# Side-chain recognition between a minibinder and a putative mannose-6-phosphate isomerase

The target is a putative bacterial mannose-6-phosphate isomerase.

Target sequence: MKSRLIKPWGYEEILECNENYTLKRIFMKTDHCCSLQFHIEKHETIYVLGGELKIAFGVYHDQLDDIYLHENGYFVIWNKLIHRMYGITDCLYLEASTSQLDDVVRLEDNYGRV

Starting minibinder sequence: DEARAAELLREARRELRKLRRLLRRAGIPEEHYERFFAAVGEGSTVQDILNVHLHVLGSKPIFEAFSKAERDELRALIKKMKRLAKEWRKAAQ

Here is the predicted structure of the unmutated complex.
Amino acid sequence: MKSRLIKPWGYEEILECNENYTLKRIFMKTDHCCSLQFHIEKHETIYVLGGELKIAFGVYHDQLDDIYLHENGYFVIWNKLIHRMYGITDCLYLEASTSQLDDVVRLEDNYGRV
Amino acid sequence: DEARAAELLREARRELRKLRRLLRRAGIPEEHYERFFAAVGEGSTVQDILNVHLHVLGSKPIFEAFSKAERDELRALIKKMKRLAKEWRKAAQ
């Protein structure tokens, strides 16, 4: 697959995108993370294909918890749930989501993108 | 230490029963959480049991249905489960 979007923490590949849902395959490098963020309307499920992924999440920015996922582990991210993915090892995961565009609110970004 | 790890796992399973009781007392429909509990079987680790608690915490329909006291009780269960998971990882090495 050649349609990768390169990120400081790894890359994303869009496998499907239509008016009903989006499916992405995402690679996260060891000790890297995406922004701390939430979605206004988007609903997602994360499914780990390999490696170890940490997801920080919470309803409130000052009360985050961590969940650690390995192969076949999953986590449901409701709209407005604050979250951040973190690679404990190099990890590959799927993100299935509803099709809202421009729906992210970034709270923190370790790579200066905010 | 195999004996200590087994003891910690038994304690974690007791905490899982407390979580289920909390959900039932709060009137949460079983369809909102049963899949999380069904994933825990005989081979499950203390981390797997902690993850059930975290799934409940991250589930918007459950969290919003809880009273403040029920949210506080959930957080107390998670705090204990985090300690058990940390000790279990040490003992299982």

All structures here are computed, and the effect of each substitution is inferred from the modelled interface rather than measured.

## The central helix and its flanks

The first design combines L54F and G58M in binder helix 3 with I78N in helix 5. In the starting binder, which is the initial reference, Leu54 rests against target Phe57 and Ile67. Binder Gly58 grazes target Phe57, Phe75, Val76, Trp78 and Leu81, and binder Ile78 just reaches target Asp65. The combination is predicted to be harmful and is dropped. No reliable pose emerges, so the new contacts are unknown. The bulkier side chains may crowd the interface, or the polar asparagine may unsettle the binder's own packing.

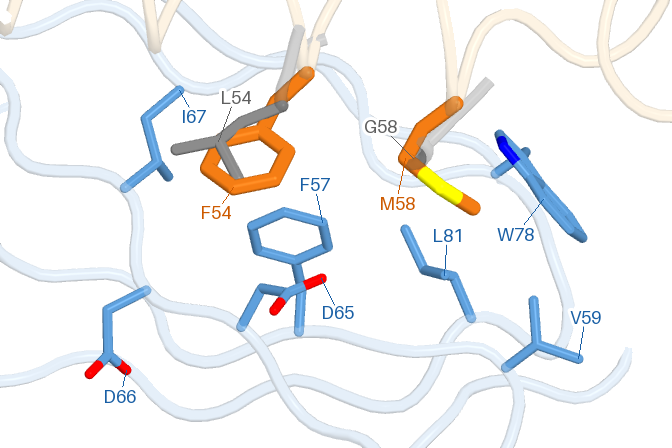
L54F and G58M, with old side chains in gray, new ones in orange and target residues, including Phe57, Ile67 and Trp78, in blue. These views use one predicted model apiece and draw its polar contacts as dashes; a bond that most other predictions lack is treated as absent in the text.

R71V replaces an arginine in binder helix 5 that brushes target Tyr60. The substitution is predicted to be harmless, and the reference stands. Valine makes no lasting contact with the target, which suggests that the arginine's glancing touch contributes little.

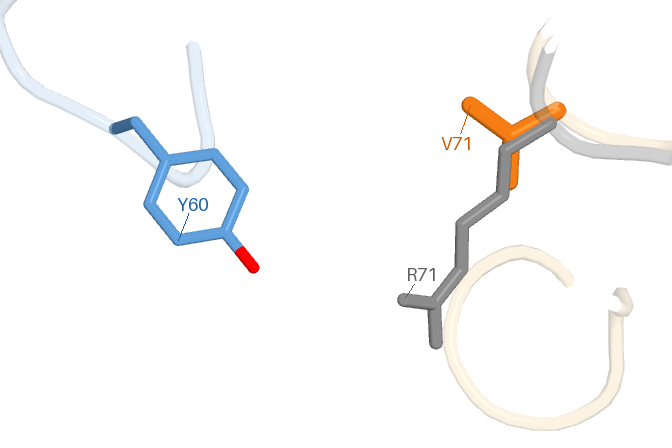
R71V beside target Tyr60.

In binder helix 2, R35L changes an arginine at the edge of target Tyr74. Predicted affinity holds about level, and the substitution is not kept. Leucine meets the ring just as lightly, so neither charge nor hydrophobicity seems to matter much here.

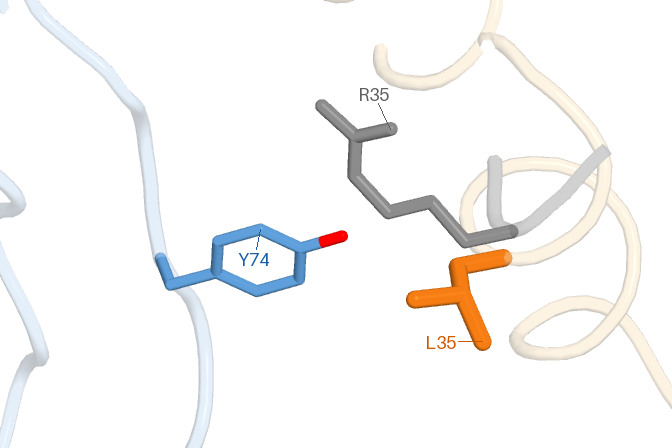
R35L near target Tyr74.

## The target strands around Tyr74

H55N alters a histidine in binder helix 3 that hydrogen-bonds to the backbone of target Tyr74 and lies against Tyr74 and Phe75. Predicted affinity rises, and this design becomes the reference. Binder Asn55 hydrogen-bonds to the backbone of both target Tyr74 and Val76 while still touching Phe75. Helix 2 also engages, with binder Phe36 against target Tyr74 and Val76 and binder Ala39 against Tyr74. A compact amide can both donate and accept hydrogen bonds, which probably suits the exposed strand backbone and lets neighboring residues approach.

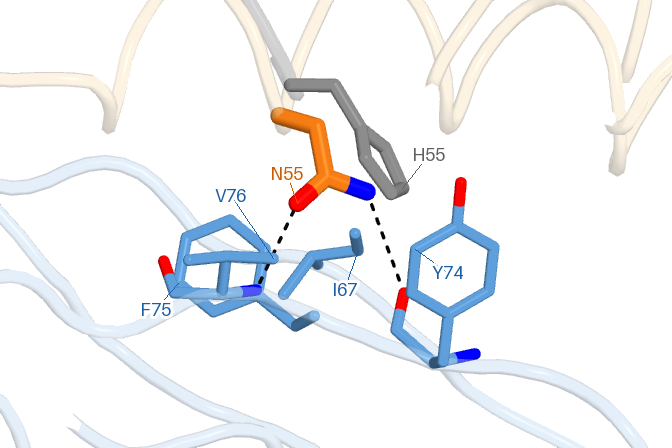
H55N with target Ile67, Tyr74, Phe75 and Val76.

One helical turn away, N51I replaces a binder asparagine that touches target Ile67 and hydrogen-bonds to the backbone of Tyr68. The substitution is predicted to boost binding and is carried forward. Ile51 settles against target Leu69 and Tyr74, while binder Gln47 takes over the bond to Tyr68. Binder Lys60 trades target Leu81 for Val59, and binder Ala39 eases away from Tyr74. The likely benefit is that nonpolar surface is covered while the target backbone keeps a polar partner.

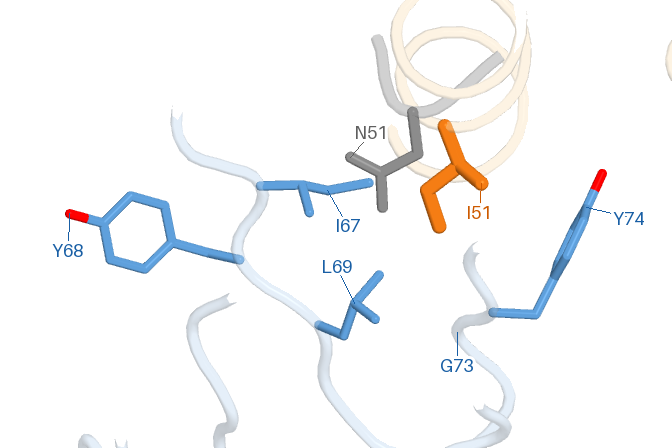
N51I among target Ile67, Tyr68, Leu69 and Tyr74.

## The nonpolar patch around target Phe57 and Trp78

The next design makes three substitutions, G58A, K60I and S67T. Binder Gly58 skims target Phe57, Phe75, Trp78 and Leu81, and binder Lys60, in helix 4, lies against target Val59, Trp78 and Lys80. Ser67, in a binder loop, has no stable target contact. Predicted affinity falls sharply, and the reference is unchanged. Ala58 meets target Phe57, Phe75 and Leu81, but neither Ile60 nor Thr67 of the binder holds on to the target. Helix 4 may have shifted, though no single substitution can be blamed.

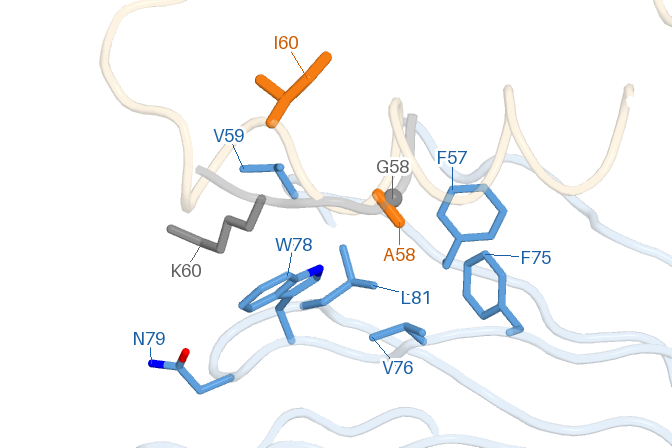
G58A and K60I with target Phe57, Val59, Phe75, Trp78 and Leu81.

Another design pairs K60I with F66M, again replacing the lysine beside target Val59, Trp78 and Lys80, along with a binder loop phenylalanine that has no regular target partner. The pair is predicted to be helpful, and both substitutions enter the reference. Here Ile60 fits against target Val59, Trp78 and Leu81, and binder Ile51 also reaches target Ile67. Isoleucine plausibly suits this patch better than a positive charge next to target Lys80. Binder Met66 stays off the interface but could contribute indirectly.

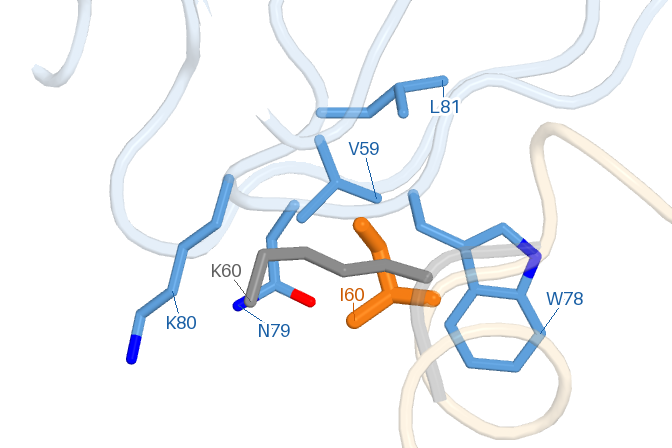
K60I with target Val59, Trp78, Lys80 and Leu81.

G58A now comes alone, adding a methyl group where the binder's glycine lightly touches target Phe57, Phe75, Trp78 and Leu81. It is predicted to be harmless but brings no clear gain, so glycine stays. Alanine contacts target Phe57 and Phe75, and there appears to be room for it. Since Ala58 and Ile60 coexist in this binder, the earlier sharp fall more likely involves S67T or the absence of F66M, although the contacts do not show how.

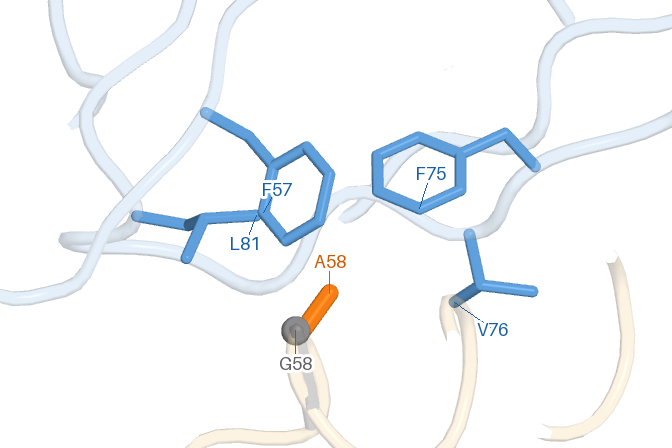
G58A facing target Phe57, Phe75, Val76 and Leu81.

## The strand backbone opposite helix 3

N55R puts a long, charged side chain in place of the binder asparagine that bonds to the backbone of target Tyr74 and Val76 and touches Phe75. It is predicted to diminish binding greatly and is discarded. Arginine keeps the bond to Tyr74 and lies against Tyr74 and Phe75, but the bond to Val76 disappears. Binder Phe36, Gln47 and Ile51 also lose target Tyr74, Tyr68 and Leu69, respectively. Like the original histidine, the larger residue seems to prevent a close fit along the strand.

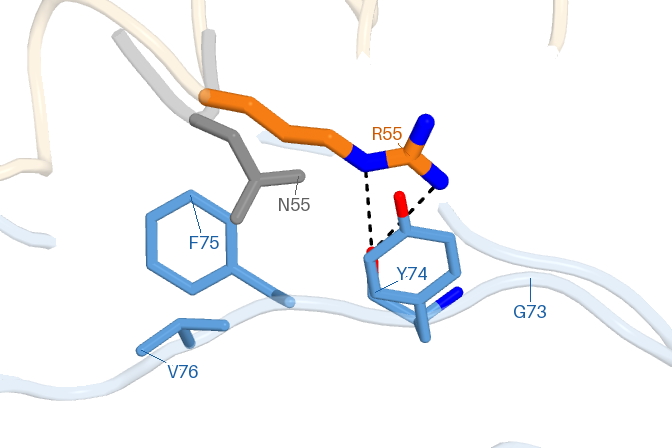
N55R beside target Gly73, Tyr74, Phe75 and Val76.

I51Y and N55F together bring aromatic rings to binder helix 3. In the reference, Ile51 contacts target Ile67, Leu69 and Tyr74, while Asn55 bonds to the target backbone at Tyr74 and Val76. Predicted affinity falls steeply, and neither is kept. Tyr51 touches target Ile67 and bonds to the Tyr68 backbone, which binder Gln47 releases. Phe55 lies against target Ile67, Tyr74 and Phe75, but its ring cannot replace the amide's hydrogen bonds. Binder Phe36 loses target Tyr74, while binder Arg71 gains a bond to target Tyr60. Added bulk and lost backbone pairing are plausible causes, with each substitution's share unresolved.

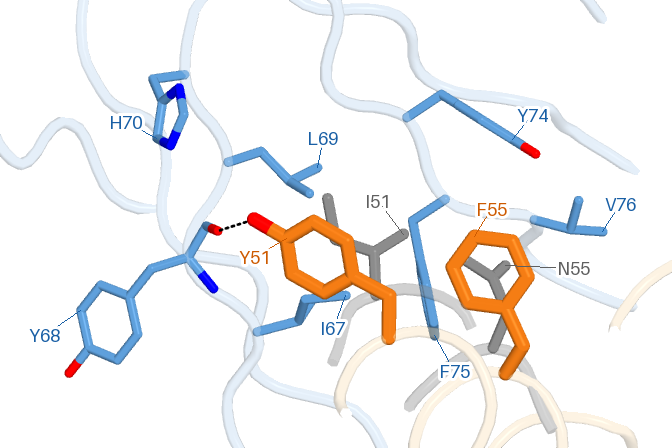
I51Y and N55F with target Ile67, Tyr68, Leu69, Tyr74 and Phe75.

## The periphery and its links to the central contacts

A92K places a charge near the end of binder helix 5, where alanine has no persistent contact with the target. Predicted affinity is essentially unchanged, as is the reference. The lysine finds no partner either and probably faces solvent.

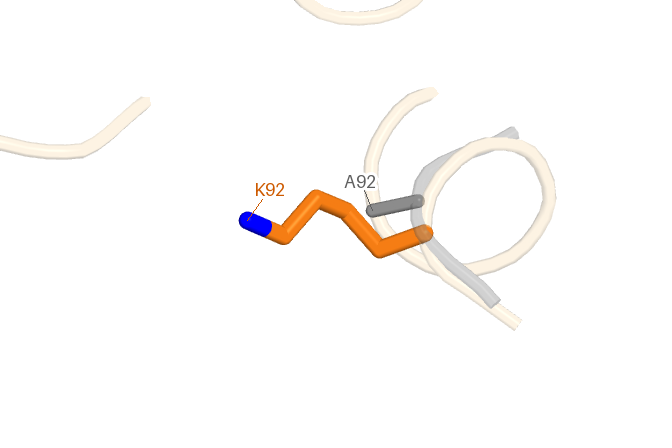
A92K, with no target residue near enough to be drawn.

T45S, I60K and R75Q are made together. Binder Thr45 sits in a loop off the interface, binder Ile60 contacts target Val59, Trp78 and Leu81, and binder Arg75, in helix 5, forms a salt bridge with target Asp65. The set is predicted to be very harmful and is rejected. Lys60 touches target Val59 and Lys80 but misses Trp78 and Leu81, while Ser45 and Gln75 make no stable target contact. The loss of nonpolar packing, of the salt bridge or of both could account for the fall.

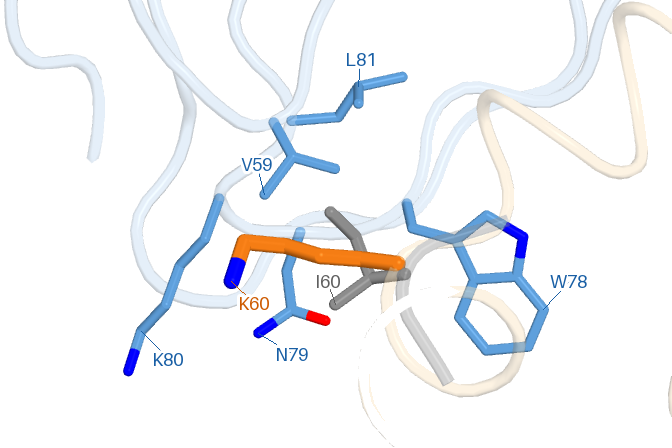
I60K among target Val59, Trp78, Lys80 and Leu81.

A39Q lengthens a residue in binder helix 2 that only grazes target Tyr74. The substitution is predicted to be harmless, and the reference keeps alanine. Glutamine does rest against the tyrosine, but the added contact may only just repay the cost of restraining a flexible polar side chain.

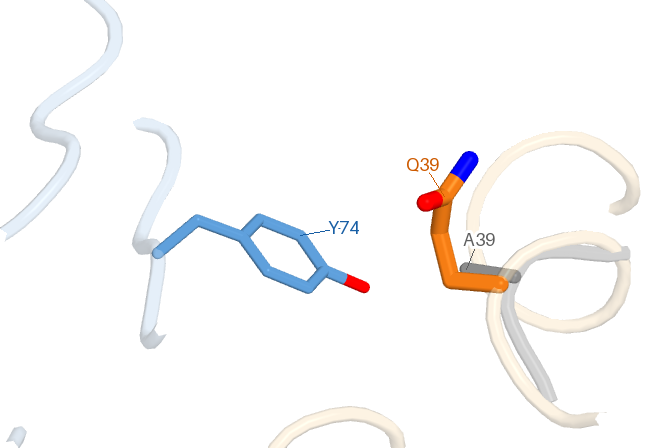
A39Q next to target Tyr74.

The following design carries A5L, I51N and N55R. Ala5, in binder helix 1, is clear of the target. Binder Ile51 covers target Ile67, Leu69 and Tyr74, and binder Asn55 pairs with the backbone of target Tyr74 and Val76. Predicted affinity falls far below that of the reference, which stands. Asn51 bonds to the Tyr74 backbone in place of the isoleucine's packing, Arg55 scarcely reaches Val76, and Leu5 remains off the interface. Binder Phe36 and Gln47 lose target Tyr74 and Tyr68. N55R alone produces a large predicted loss, so the other substitutions need not be responsible.

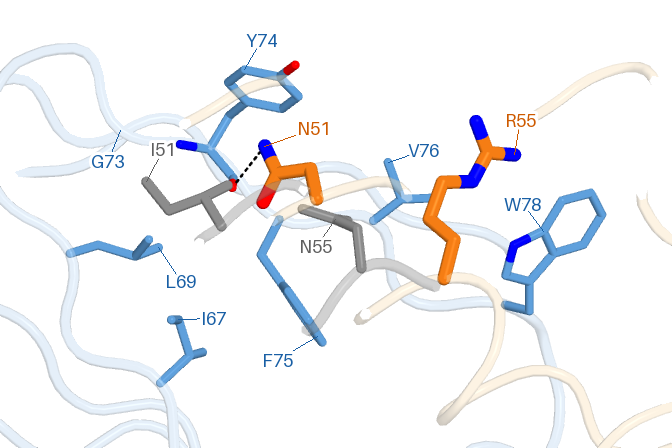
I51N and N55R with target Ile67, Leu69, Tyr74 and Val76.

## The surface from target Asp65 to Phe75

L57S and R75L change two binder residues beside target Asp65. Leu57, in helix 3, lies against that aspartate and target Phe57, while Arg75 supplies the salt bridge. The pair is predicted to diminish binding and is not retained. Ser57 only brushes target Phe57, and Leu75 has no lasting target contact. Serine is probably too small and polar to cover the ring, and leucine cannot pair with a carboxylate, but the two effects are not separated.

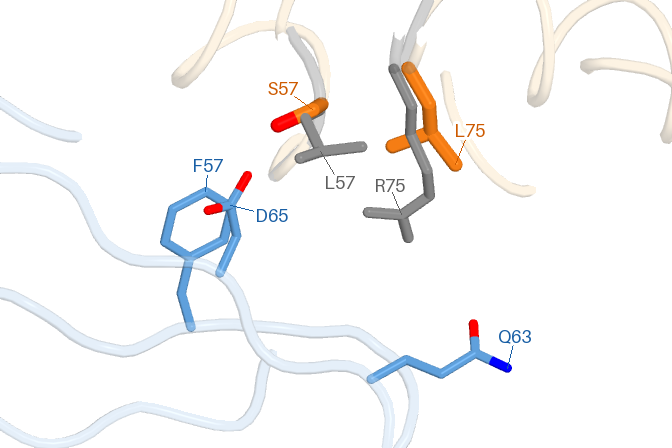
L57S and R75L with target Phe57, Gln63 and Asp65.

L54V, G58A and W88Y come as a group. Binder Leu54 contacts target Phe57 and Ile67, binder Gly58 skims the patch around target Phe57 and Phe75, and Trp88, in binder helix 5, has no steady target partner. Predicted affinity rises, and all three join the reference. Val54 keeps the leucine's partners and adds target Phe75, Ala58 meets both phenylalanines, and Tyr88 stays off the interface. Binder Leu50 takes over target Ile67 from Ile51, binder Gln47 moves from the backbone of target Tyr68 to that of His70 and Glu71, and binder Phe36 loses target Tyr74. A shorter residue at position 54 may let the helix reseat. G58A alone is about neutral, so the gain presumably needs at least one of its companions.

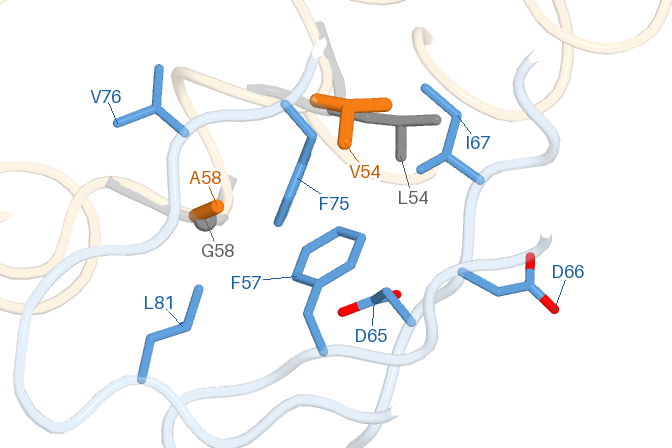
L54V and G58A facing target Phe57, Ile67 and Phe75.

N55Y replaces the binder asparagine, which in this reference touches target Val76 and hydrogen-bonds to its backbone. The substitution is predicted to be strongly harmful and is dropped. Tyr55 bonds to the backbone of target Tyr74 and lies against Tyr74 and Phe75, much as the starting histidine does. Binder Gln47 returns from target His70 and Glu71 to Tyr68, and binder Ile51 loses target Leu69. A new hydrogen bond from binder Arg75 to target Gln63 and a salt bridge from binder Lys82 to target Asp65 apparently do not compensate. Again, a large side chain seems to cost both the Val76 bond and the fit of its neighbors.

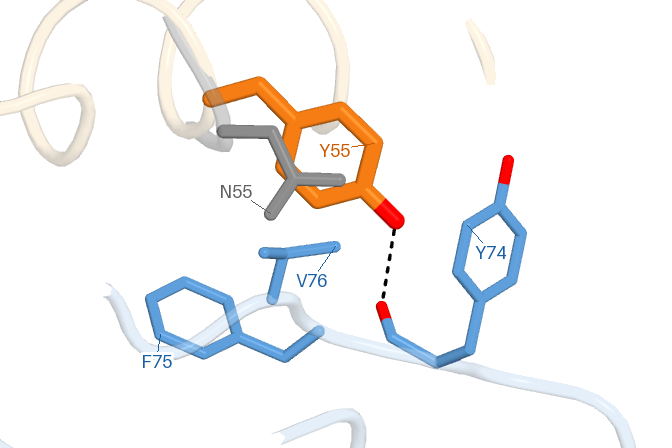
N55Y beside target Tyr74, Phe75 and Val76.

## The interface as a whole

The best design carries N51I, L54V, H55N, G58A, K60I, F66M and W88Y. Its interface is modelled with confidence, and its predicted binding is far better than that of the starting minibinder.

Final sequence: DEARAAELLREARRELRKLRRLLRRAGIPEEHYERFFAAVGEGSTVQDILIVHVNVLASIPIFEAMSKAERDELRALIKKMKRLAKEYRKAAQ

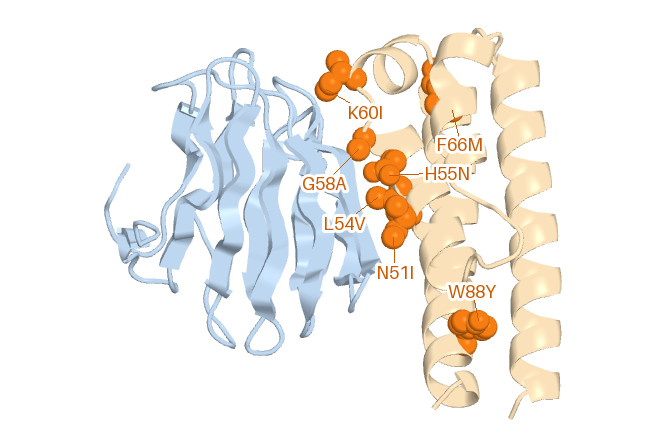
The final complex, with the target in pale blue, the binder in pale orange and side chains that differ from the start as orange spheres.

The predictions favor a helix 3 that lays modestly sized nonpolar side chains across the target's strands. Binder Leu50 covers target Ile67, and binder Ile51 covers target Leu69, Gly73 and Tyr74. Binder Val54, Leu57 and Ala58 gather around target Phe57 and Phe75. The clearest preference is for asparagine at binder position 55, the only residue tried there that hydrogen-bonds to the backbone of target Val76.

Beyond this helix, the favored binder meets target Trp78 with Ser59, Ile60 and Pro61, the nonpolar isoleucine also reaching target Leu81, and binder Phe63 rests on target Val59 and Tyr60. Polar contacts line the rim, where binder Gln47 bonds to the target backbone and binder Arg75 and Lys82 pair with target Asp65 and Asp66, although none of these is tested alone.

The predictions argue most firmly against long or aromatic residues at binder position 55. They also disfavor combinations that put bulky residues at 54 and 58, or that remove the charge at 75 along with the nonpolar side chain at 57 or 60. The single substitutions at peripheral binder positions 35, 39, 71 and 92 offer little predicted gain.